Nanobody substitutions against an AIG2-like domain from Cytophagales

The most distinctive feature of this site is a phenylalanine on a target helix, which the starting nanobody meets with side chains from both CDR1 and CDR3. The target is a gamma-glutamylcyclotransferase AIG2-like domain-containing protein from Cytophagales, and the sequence used may be one domain of it. Every structure and every binding effect described here is a computed prediction, not a measurement.

Target sequence: MEYLFVYGTLLSTFPENPFRLFLEKNTQFVGEAFTYGKLFLVDYYPGLIPNNHHENHKVFGEIVNFNGSLDILAYLDEYEDFNSNDISNSLYIRELKECFLLENNKSFNCHTYIYNKNVDNLKFLTNGRFILR
Starting nanobody: QVQLVESGGGLVQPGGSLRLSCAASGFIFEIYMLSWVRQAPGEGFEWVSSIAGSGRRFDGDSAKGRFTTSRDDAKNTLYLQMSNLQPEDTGVYYCATPKGPLPRGGEFSWGQGTQVTVSS

Folding the sequences together gives this model.
């Protein structure tokens, strides 16, 4: 059983996103969760950046589980524009990251997509939550 | 700007075939994943199939054995070859890319869709 942390356009709050239909078919909801990091608004989607030394910002999202199928990971990598053969040009990089359920603070090592471009000119979402207006 | 325009729908009898097309512009077509989704009257959206820039296909249950998704990078066009169509396949078919805006309030960011009607 493997885990995925979603914090952007694949959140359950975007039921109209056609790419979320794949997620619903192939994963099971575990719970609302957070991980440590900073969240930036890139455009109509967000990017998670690791905290600097001494920072304790949180990014909020959802944990889902799946059977660890390489097909599921390959689909998600295509959605997030992660190419393991060309990491420097990838929009996101997939890494395992410790994530914590809001309900009971139980932790999981979750596949998480880390934004891989410059954020200097992007809006910092200080509450750590992605919401489209 | 990203544009996706679906075509090729129509009225067919059960057991029939259709080939849908999606003409794309405004992005580097050969790099990005593309998907077919559909919506039956009065229903939510159903994922049909996806095809990666590499050509790798991901098929939903409704597509397996009956529908084939393909892409022609030279023509910036996505295809859905549908065979053995049944009345439950009736609906509006849309193509989508993850690099376009998401719909809000029931609006669609991927285009107007093309109607497929399967009836005797």
């Amino acid at each position: 059983m493997e885990y995925l942390f979603v914090y952007g356009t694949l959140l359950s709050t975007f039921p109209e996103n056609p790419f979320r239909l794949f997620l619903e078919k192939n994963t099971q909801f575990v719970g609302e969760a957070f991980t440590y990091g900073k969240l930036f608004l890139v455009d109509y989607y967000p990017g998670l950046i690791p905290n600097n030394h001494h920072e304790n910002h949180k990014v909020f999202g959802e944990i889902v589980n799946f059977n660890g199928s390489l097909d599921i990971l390959a689909y998600l990598d295509e959605y997030e524009d992660f190419n393991s053969n060309d990491i420097s040009n990838s929009l996101y990089i997939r890494e395992l990251k410790e994530c914590f359920l809001l309900e009971n603070n139980k932790s999981f090592n979750c596949h998480t997509y880390i934004y891989n471009k410059n954020v200097d000119n992007l809006k910092f979402l200080t509450n750590g939550r992605f919401i489209l207006r | 700007q990203v544009q996706l325009v679906e075509s090729g729908g129509g009225l067919v009898q059960p057991g029939g075939s259709l080939r849908l097309s999606c003409a794309a512009s405004g992005f580097i077509f050969e790099i990005y994943m593309l998907s077919w989704v559909r919506q039956a009257p009065g229903e939510g959206f159903e994922w049909v199939s996806s095809i990666a820039g590499s050509g790798r296909r991901f098929d939903g249950d409704s597509a397996k054995g009956r529908f084939t998704t393909s892409r022609d990078d030279a023509k910036n066009t996505l295809y859905l070859q549908m065979s053995n169509l049944q009345p439950e396949d009736t609906g509006v078919y849309y193509c989508a890319t993850p690099k376009g805006p998401l719909p809000r309030g029931g609006e669609f960011s991927w285009g107007q869709g093309t109607q497929v009607t399967v009836s005797s």

That phenylalanine is target F19. Around it lie target P18, L21 and F22, then a second helix offering Y75 and Y79 beside the acids D71 and E78. Target K25 adds a positive charge, and Y44 sits on a nearby loop. In the starting design, binder M33 packs against F19, Y75 and E78, P98 covers F19 and Y79, S50 hydrogen-bonds to Y75, F58 rests on A74 and Y75, and R56 forms a salt bridge with D71. Residues are numbered sequentially along each chain.

The first candidate carries S50T and S54D in CDR2 and K99I in CDR3. Predicted affinity is essentially unchanged, and the starting design remains the running best. T50 still packs on target Y75 but loses the hydrogen bond S50 made there. Positions 54 and 99 have only marginal contacts before and after. M33 also reaches Y79, which may offset the lost bond.

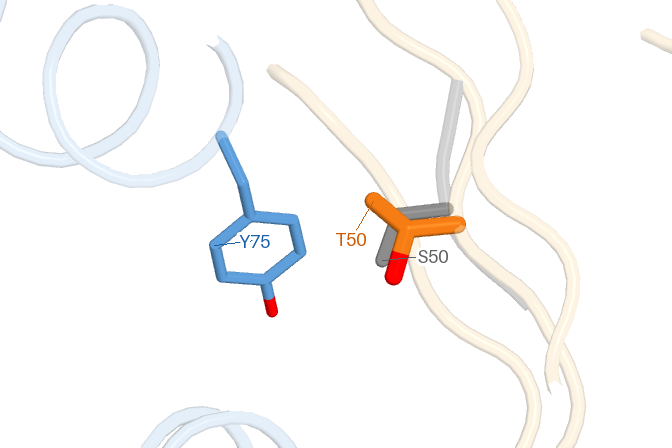
S50T beside target Y75, with the old side chain in gray, the new one in orange and the target in blue. Each close-up shows one of several predicted models, with close polar atoms joined by dashes; the text counts only contacts that most of the models share.

The next candidate combines S50R, P98G and R104H. Predicted affinity is much lower, and the running best stands. The calculation finds no dependable placement for this variant, so there are no new contacts to compare. What is at stake is S50's bond to Y75 and P98's packing on F19 and Y79; R104 has no steady contact to lose. Glycine has no side chain to cover F19, a likely part of the problem.

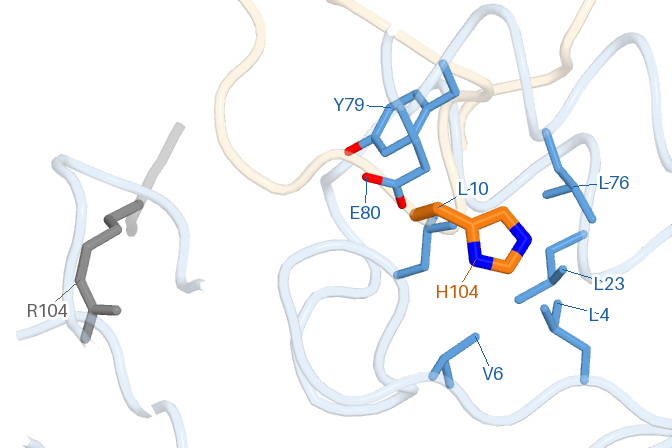
R104H, with the variant laid onto the earlier design's pose, near target L4, V6, L10, L23, L76, Y79 and E80.

S50W, G100W and P101Y come together in another candidate, putting three large aromatics into CDR2 and CDR3. The calculation strongly disfavors it, and the running best is kept. Again no trustworthy pose emerges. S50 is a small residue bonded to target Y75, while G100 offers its backbone to Y44, so bulk at these places is probably hard to fit, though the three effects cannot be separated.

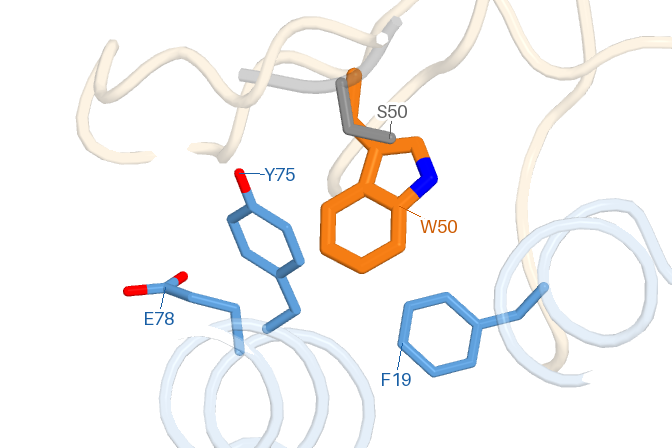
S50W with target F19, Y75 and E78.

A52L in CDR2 is now joined by E107K and F108V in CDR3. Predicted affinity is much higher, and this candidate becomes the running best. L52 packs on target Y75 as well as E78, where A52 reached only E78. K107, replacing a glutamate with no steady contact, packs on Y45 and Y79, hydrogen-bonds to the backbone of Y79 and pairs with the acid E80. V108 settles on P18 and F19, which F108 did not touch. Added greasy contact and a matched charge plausibly both help, but no variant isolates them.

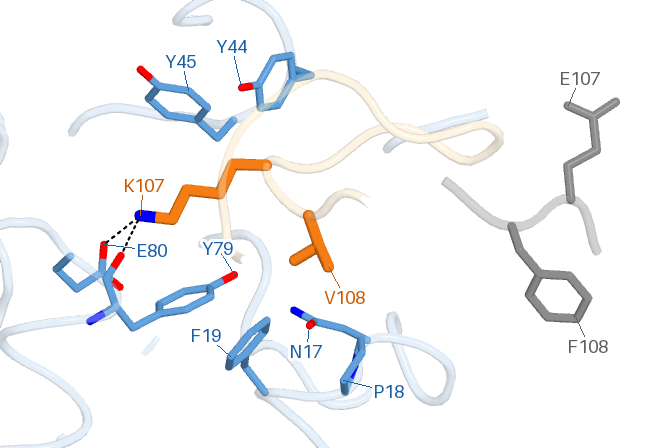
E107K and F108V, with the old binder laid onto the new pose, near target N17, P18, F19, Y44, Y45, Y79 and E80.

On that background, A96S and G100L are tried in CDR3. The pair is predicted to destabilize the complex by a large margin, so neither is carried forward. S96 still packs on target P18, and L100 gains only a faint touch on Y44. The visible cost is elsewhere: K107 loses its packing on Y45 and Y79 and its bond to the Y79 backbone. A disturbed CDR3 is a reasonable inference, but which substitution causes it is unclear.

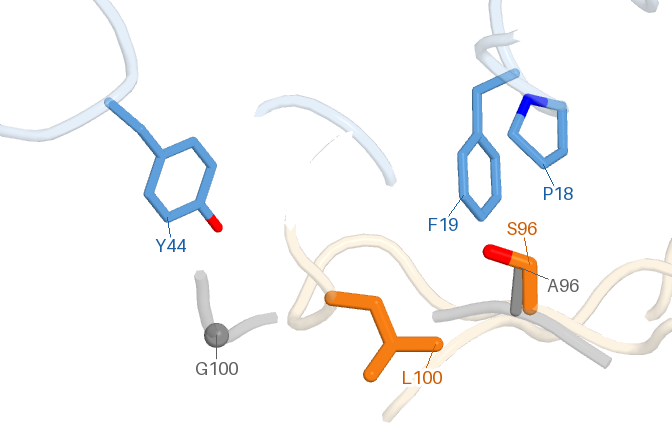
A96S and G100L with target P18, F19 and Y44.

S50L, G100S and P101F make up the following candidate. There is a large predicted loss, and the running best does not change. No reliable pose is found. Positions 100 and 101 have no steady target contact in the running best, whereas S50 both packs on and hydrogen-bonds to Y75. Leucine cannot make that side-chain bond, which may contribute.

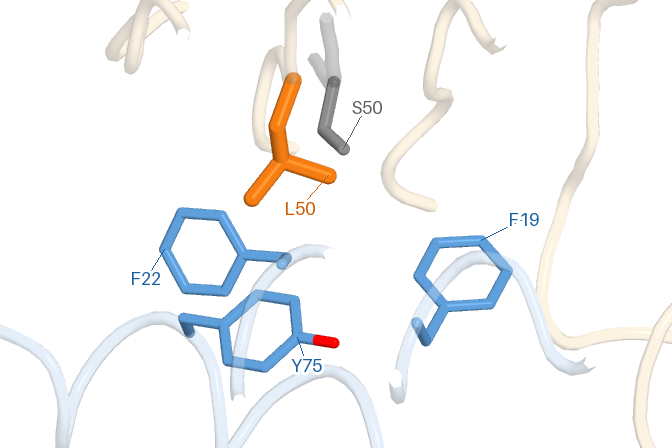
S50L with target F19, F22 and Y75.

Two substitutions now alter the aromatic character of the surface: S35F in CDR1 and F58K in CDR2. Predicted affinity drops sharply, and both are set aside. Binder S35 is a small residue against target F19, and F58 packs on F22, D71 and Y75. The variant has no pose to trust. Lysine could in principle pair with D71, but it gives up an aromatic face beside F22 and Y75, a probable cost.

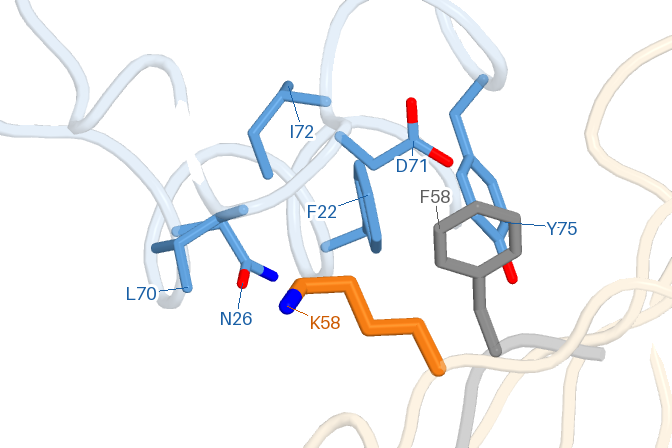
F58K with target F22, N26, L70, D71, I72 and Y75.

M33P, L52G and S54D are introduced together. The calculation disfavors the candidate heavily, and the running best persists. M33 packs on target F19, Y75, E78 and Y79, and L52 on Y75 and E78; S54 only grazes E78. The altered binder has no credible placement. Proline and glycine both remove much of the flexible, greasy bulk that covers these residues, which likely matters.

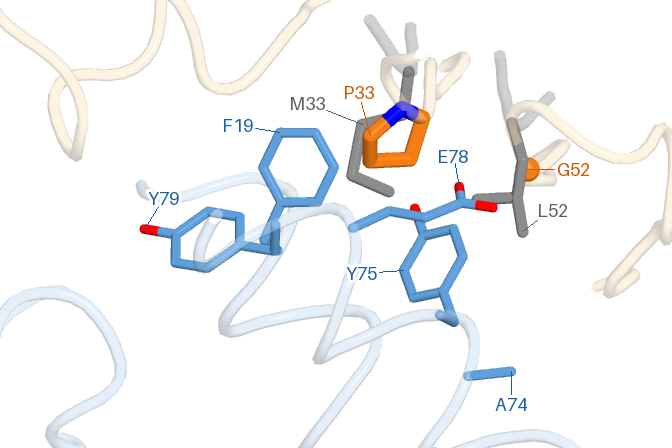
M33P and L52G with target F19, A74, Y75, E78 and Y79.

The next set is S50D in CDR2 with T97V and V108S in CDR3. Predicted affinity is far lower, and the earlier design is retained. With no dependable pose, only the old contacts can guide us: S50 on Y75, a slight touch of T97 on F19, and V108 packed on P18 and F19. Serine in place of valine is smaller and more polar, a poor match for that greasy patch.

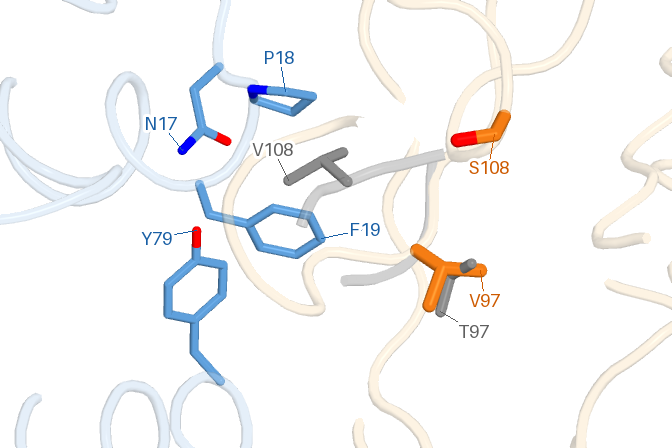
V108S and T97V, with the variant laid onto the earlier design's pose, near target N17, P18, F19 and Y79.

G53S and F58Y, both in CDR2, follow. This candidate is favored by the calculation, a clear gain, and it becomes the running best. S53 keeps the backbone hydrogen bond to target E78 and adds one from its side chain. Y58 holds the packing on F22, D71 and Y75 and adds a side-chain bond to the backbone of D71. Each change adds a polar contact without losing packing, which fits the result, though their shares are unknown.

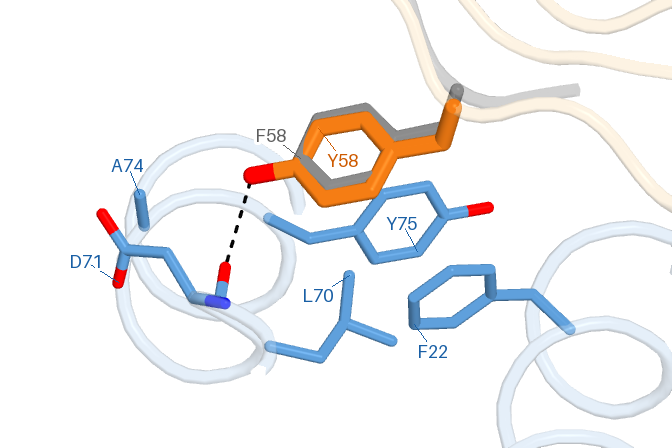
F58Y with target F22, L70, D71, A74 and Y75.

M33I, Y58F and P98G are then combined. Predicted affinity decreases greatly, and none is adopted. I33 packs on the same four target residues as M33, so its contacts show no obvious fault. F58 loses the bond to the D71 backbone and the packing on D71, while G98 merely brushes F19 and no longer packs on Y79. The pose shifts, and S35 leaves F19. Missing bulk at position 98 is one plausible cause.

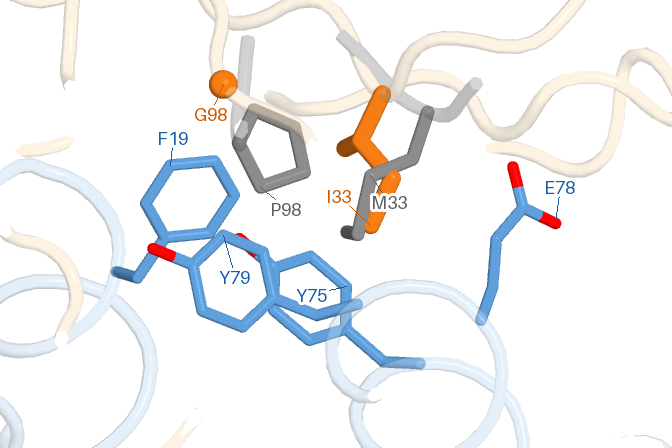
M33I and P98G with target F19, Y75, E78 and Y79.

Another candidate carries I31A, Y32H and P98E. It is predicted to destabilize the complex strongly, leaving the running best in place. Positions 31 and 32 only skim target E78, before and after. E98 still packs on F19 and Y79 and even hydrogen-bonds to Y79, yet S35 loses F19 and F45 loses E16. A charged side chain against F19 may be costly, but the contacts do not settle the matter.

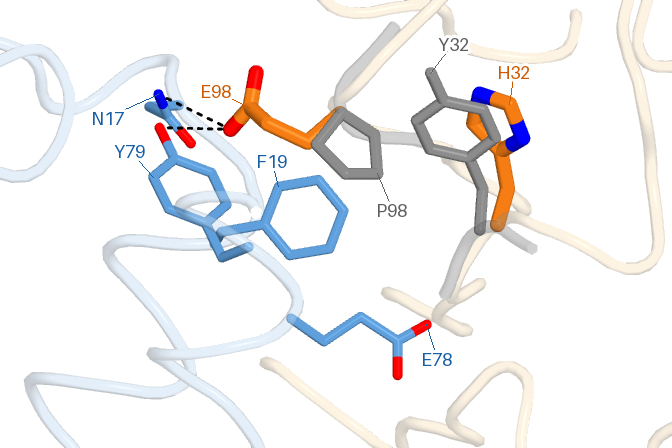
P98E and Y32H with target N17, F19, E78 and Y79.

I31S is next, together with G100L and L102R in CDR3. Predicted affinity is higher, a plain gain, and the trio is carried forward as the running best. None of the new side chains has a steady target contact. The one gain listed is at a distance, where binder D61 forms a salt bridge with target K25. The contacts therefore do not explain directly why this candidate improves, nor which substitution matters.

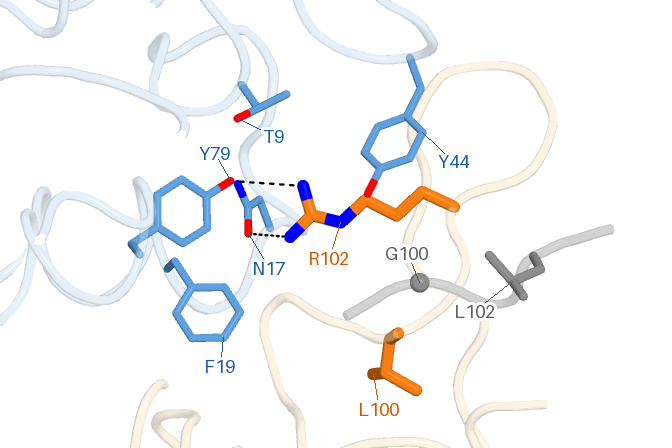
L102R and G100L, with the old binder laid onto the new pose, near target T9, N17, F19, Y44 and Y79.

L52P, R102D and G105D are the next substitutions. The complex is predicted to be much less stable, and the running best is unchanged. P52 only grazes target E78 and loses Y75, which L52 had covered, and M33 lets go of Y79. D102 lightly touches Y44, while position 105 stays clear of the target. Lost greasy packing from L52 is the simplest inference.

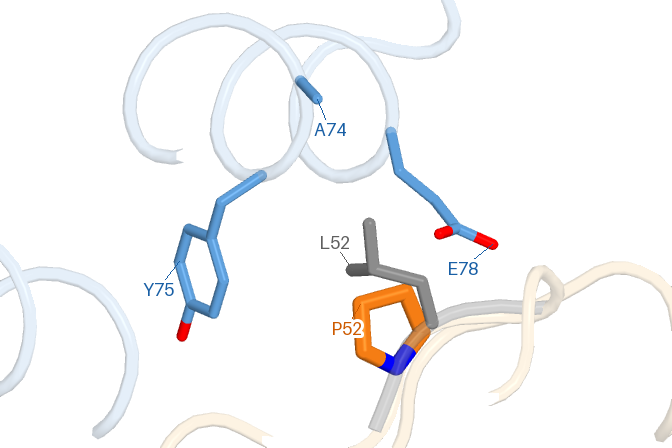
L52P with target A74, Y75 and E78.

In R56H, Y58H and L100F, two histidines enter CDR2 and a phenylalanine enters CDR3. The outcome is a large predicted loss, so the substitutions are dropped. H56 gives up the salt bridge with target D71 for hydrogen bonds to Y75. H58 bonds to N26 but loses its packing on F22, and S50 loses its bond to Y75. F100 touches nothing steadily. New hydrogen bonds apparently do not repay the lost charge pair and aromatic packing.

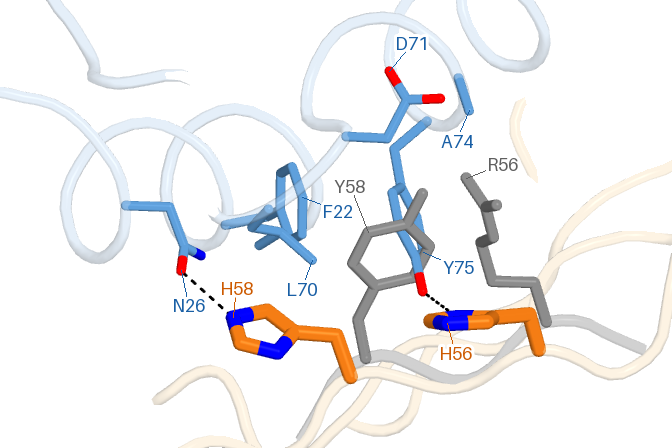
Y58H and R56H with target F22, N26, L70, D71, A74 and Y75.

Y32F, L52Y and R56S are tested as a group. Predicted affinity falls far below that of the running best, which is kept. No reliable pose is available. R56 had packed on target D71 and paired with its charge, and serine cannot do the latter. L52 had covered Y75 and E78; whether tyrosine's bulk is also a problem there cannot be told from this group.

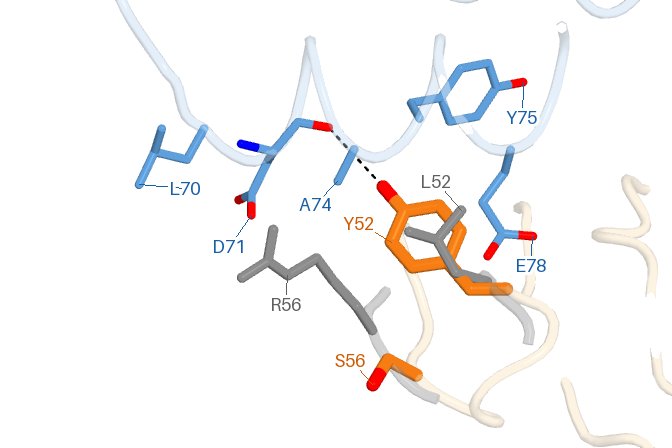
L52Y and R56S with target L70, D71, A74, Y75 and E78.

S50L returns, now with S53N and G105T. The calculation strongly disfavors this candidate, and the running best survives. L50 packs on target F19, F22 and Y75, more greasy contact than S50 had, but loses the hydrogen bond to Y75. N53 keeps its backbone bond to E78 and loses the side-chain one. These lost polar contacts may outweigh the extra packing.

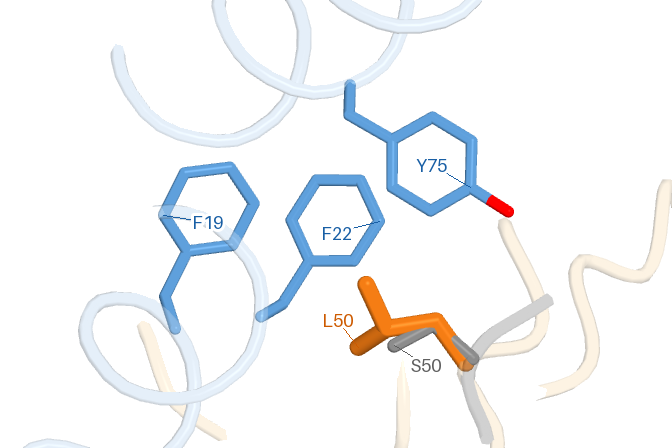
S50L with target F19, F22 and Y75.

The last candidate holds S50N, S53R and Y58F. Predicted affinity is much lower, and nothing is carried forward. N50 preserves both the bond to and the packing on target Y75, and R53 gains a salt bridge with E78. F58, however, lacks the side-chain bonds to the backbones of D71 and Y75 and no longer packs on Y75, while M33 loses its backbone bond to E78. Losing tyrosine's polar group is a likely contributor, but the contacts alone do not account for so large a drop.

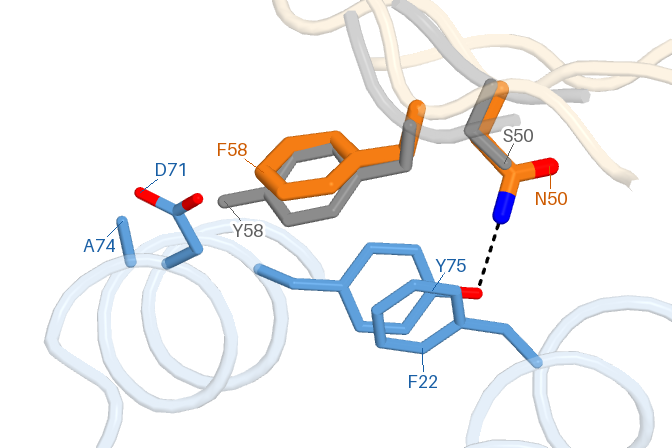
Y58F and S50N with target F22, D71, A74 and Y75.

The overall best is therefore the candidate with I31S, G100L and L102R added to A52L, G53S, F58Y, E107K and F108V. Its predicted affinity is far higher than that of the starting design.

Final nanobody: QVQLVESGGGLVQPGGSLRLSCAASGFIFESYMLSWVRQAPGEGFEWVSSILSSGRRYDGDSAKGRFTTSRDDAKNTLYLQMSNLQPEDTGVYYCATPKLPRPRGGKVSWGQGTQVTVSS

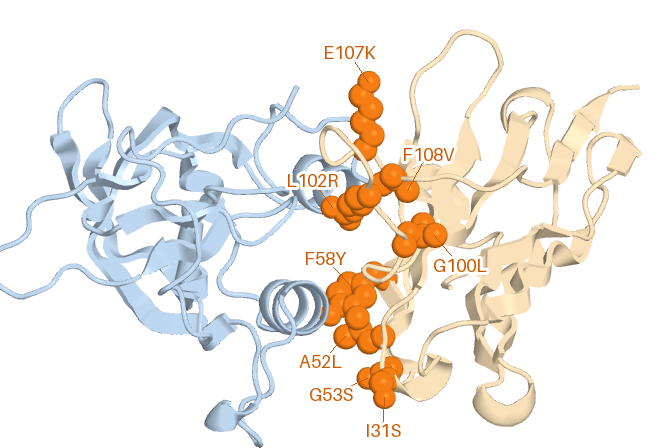
The whole final complex, with the target pale blue, the binder pale orange and the side chains that differ from the start shown as orange spheres.

What the predictions favor is a binder that covers the greasy helix surface and answers its polar edges precisely. Around target F19, Y75 and Y79, they favor M33 and P98, with a compact greasy residue such as V108 over P18. Glycine or glutamate at 98 appears only in candidates that lose, though always with other changes. At 52, leucine suits Y75 and E78; glycine, proline and tyrosine all occur in losing groups.

At 58, the predictions favor tyrosine, which joins aromatic packing to hydrogen bonding; lysine, histidine and a return to phenylalanine all accompany losses. Serine at 50 is small and bonds to Y75. Threonine is tolerated in one combination, while larger or charged replacements, and even asparagine, coincide with large losses. Serine at 53 bonds to E78, and neither asparagine nor arginine improves on it in the groups tried. R56 should keep its charge opposite D71, and K107 suits the acid E80.

Position 100 deserves caution: leucine appears in both a losing and a winning group, so its effect depends on its company or is masked by it. The broad warning is against trading fitted packing for a new polar contact, since several candidates gain a bond or salt bridge and are still predicted to bind far less well.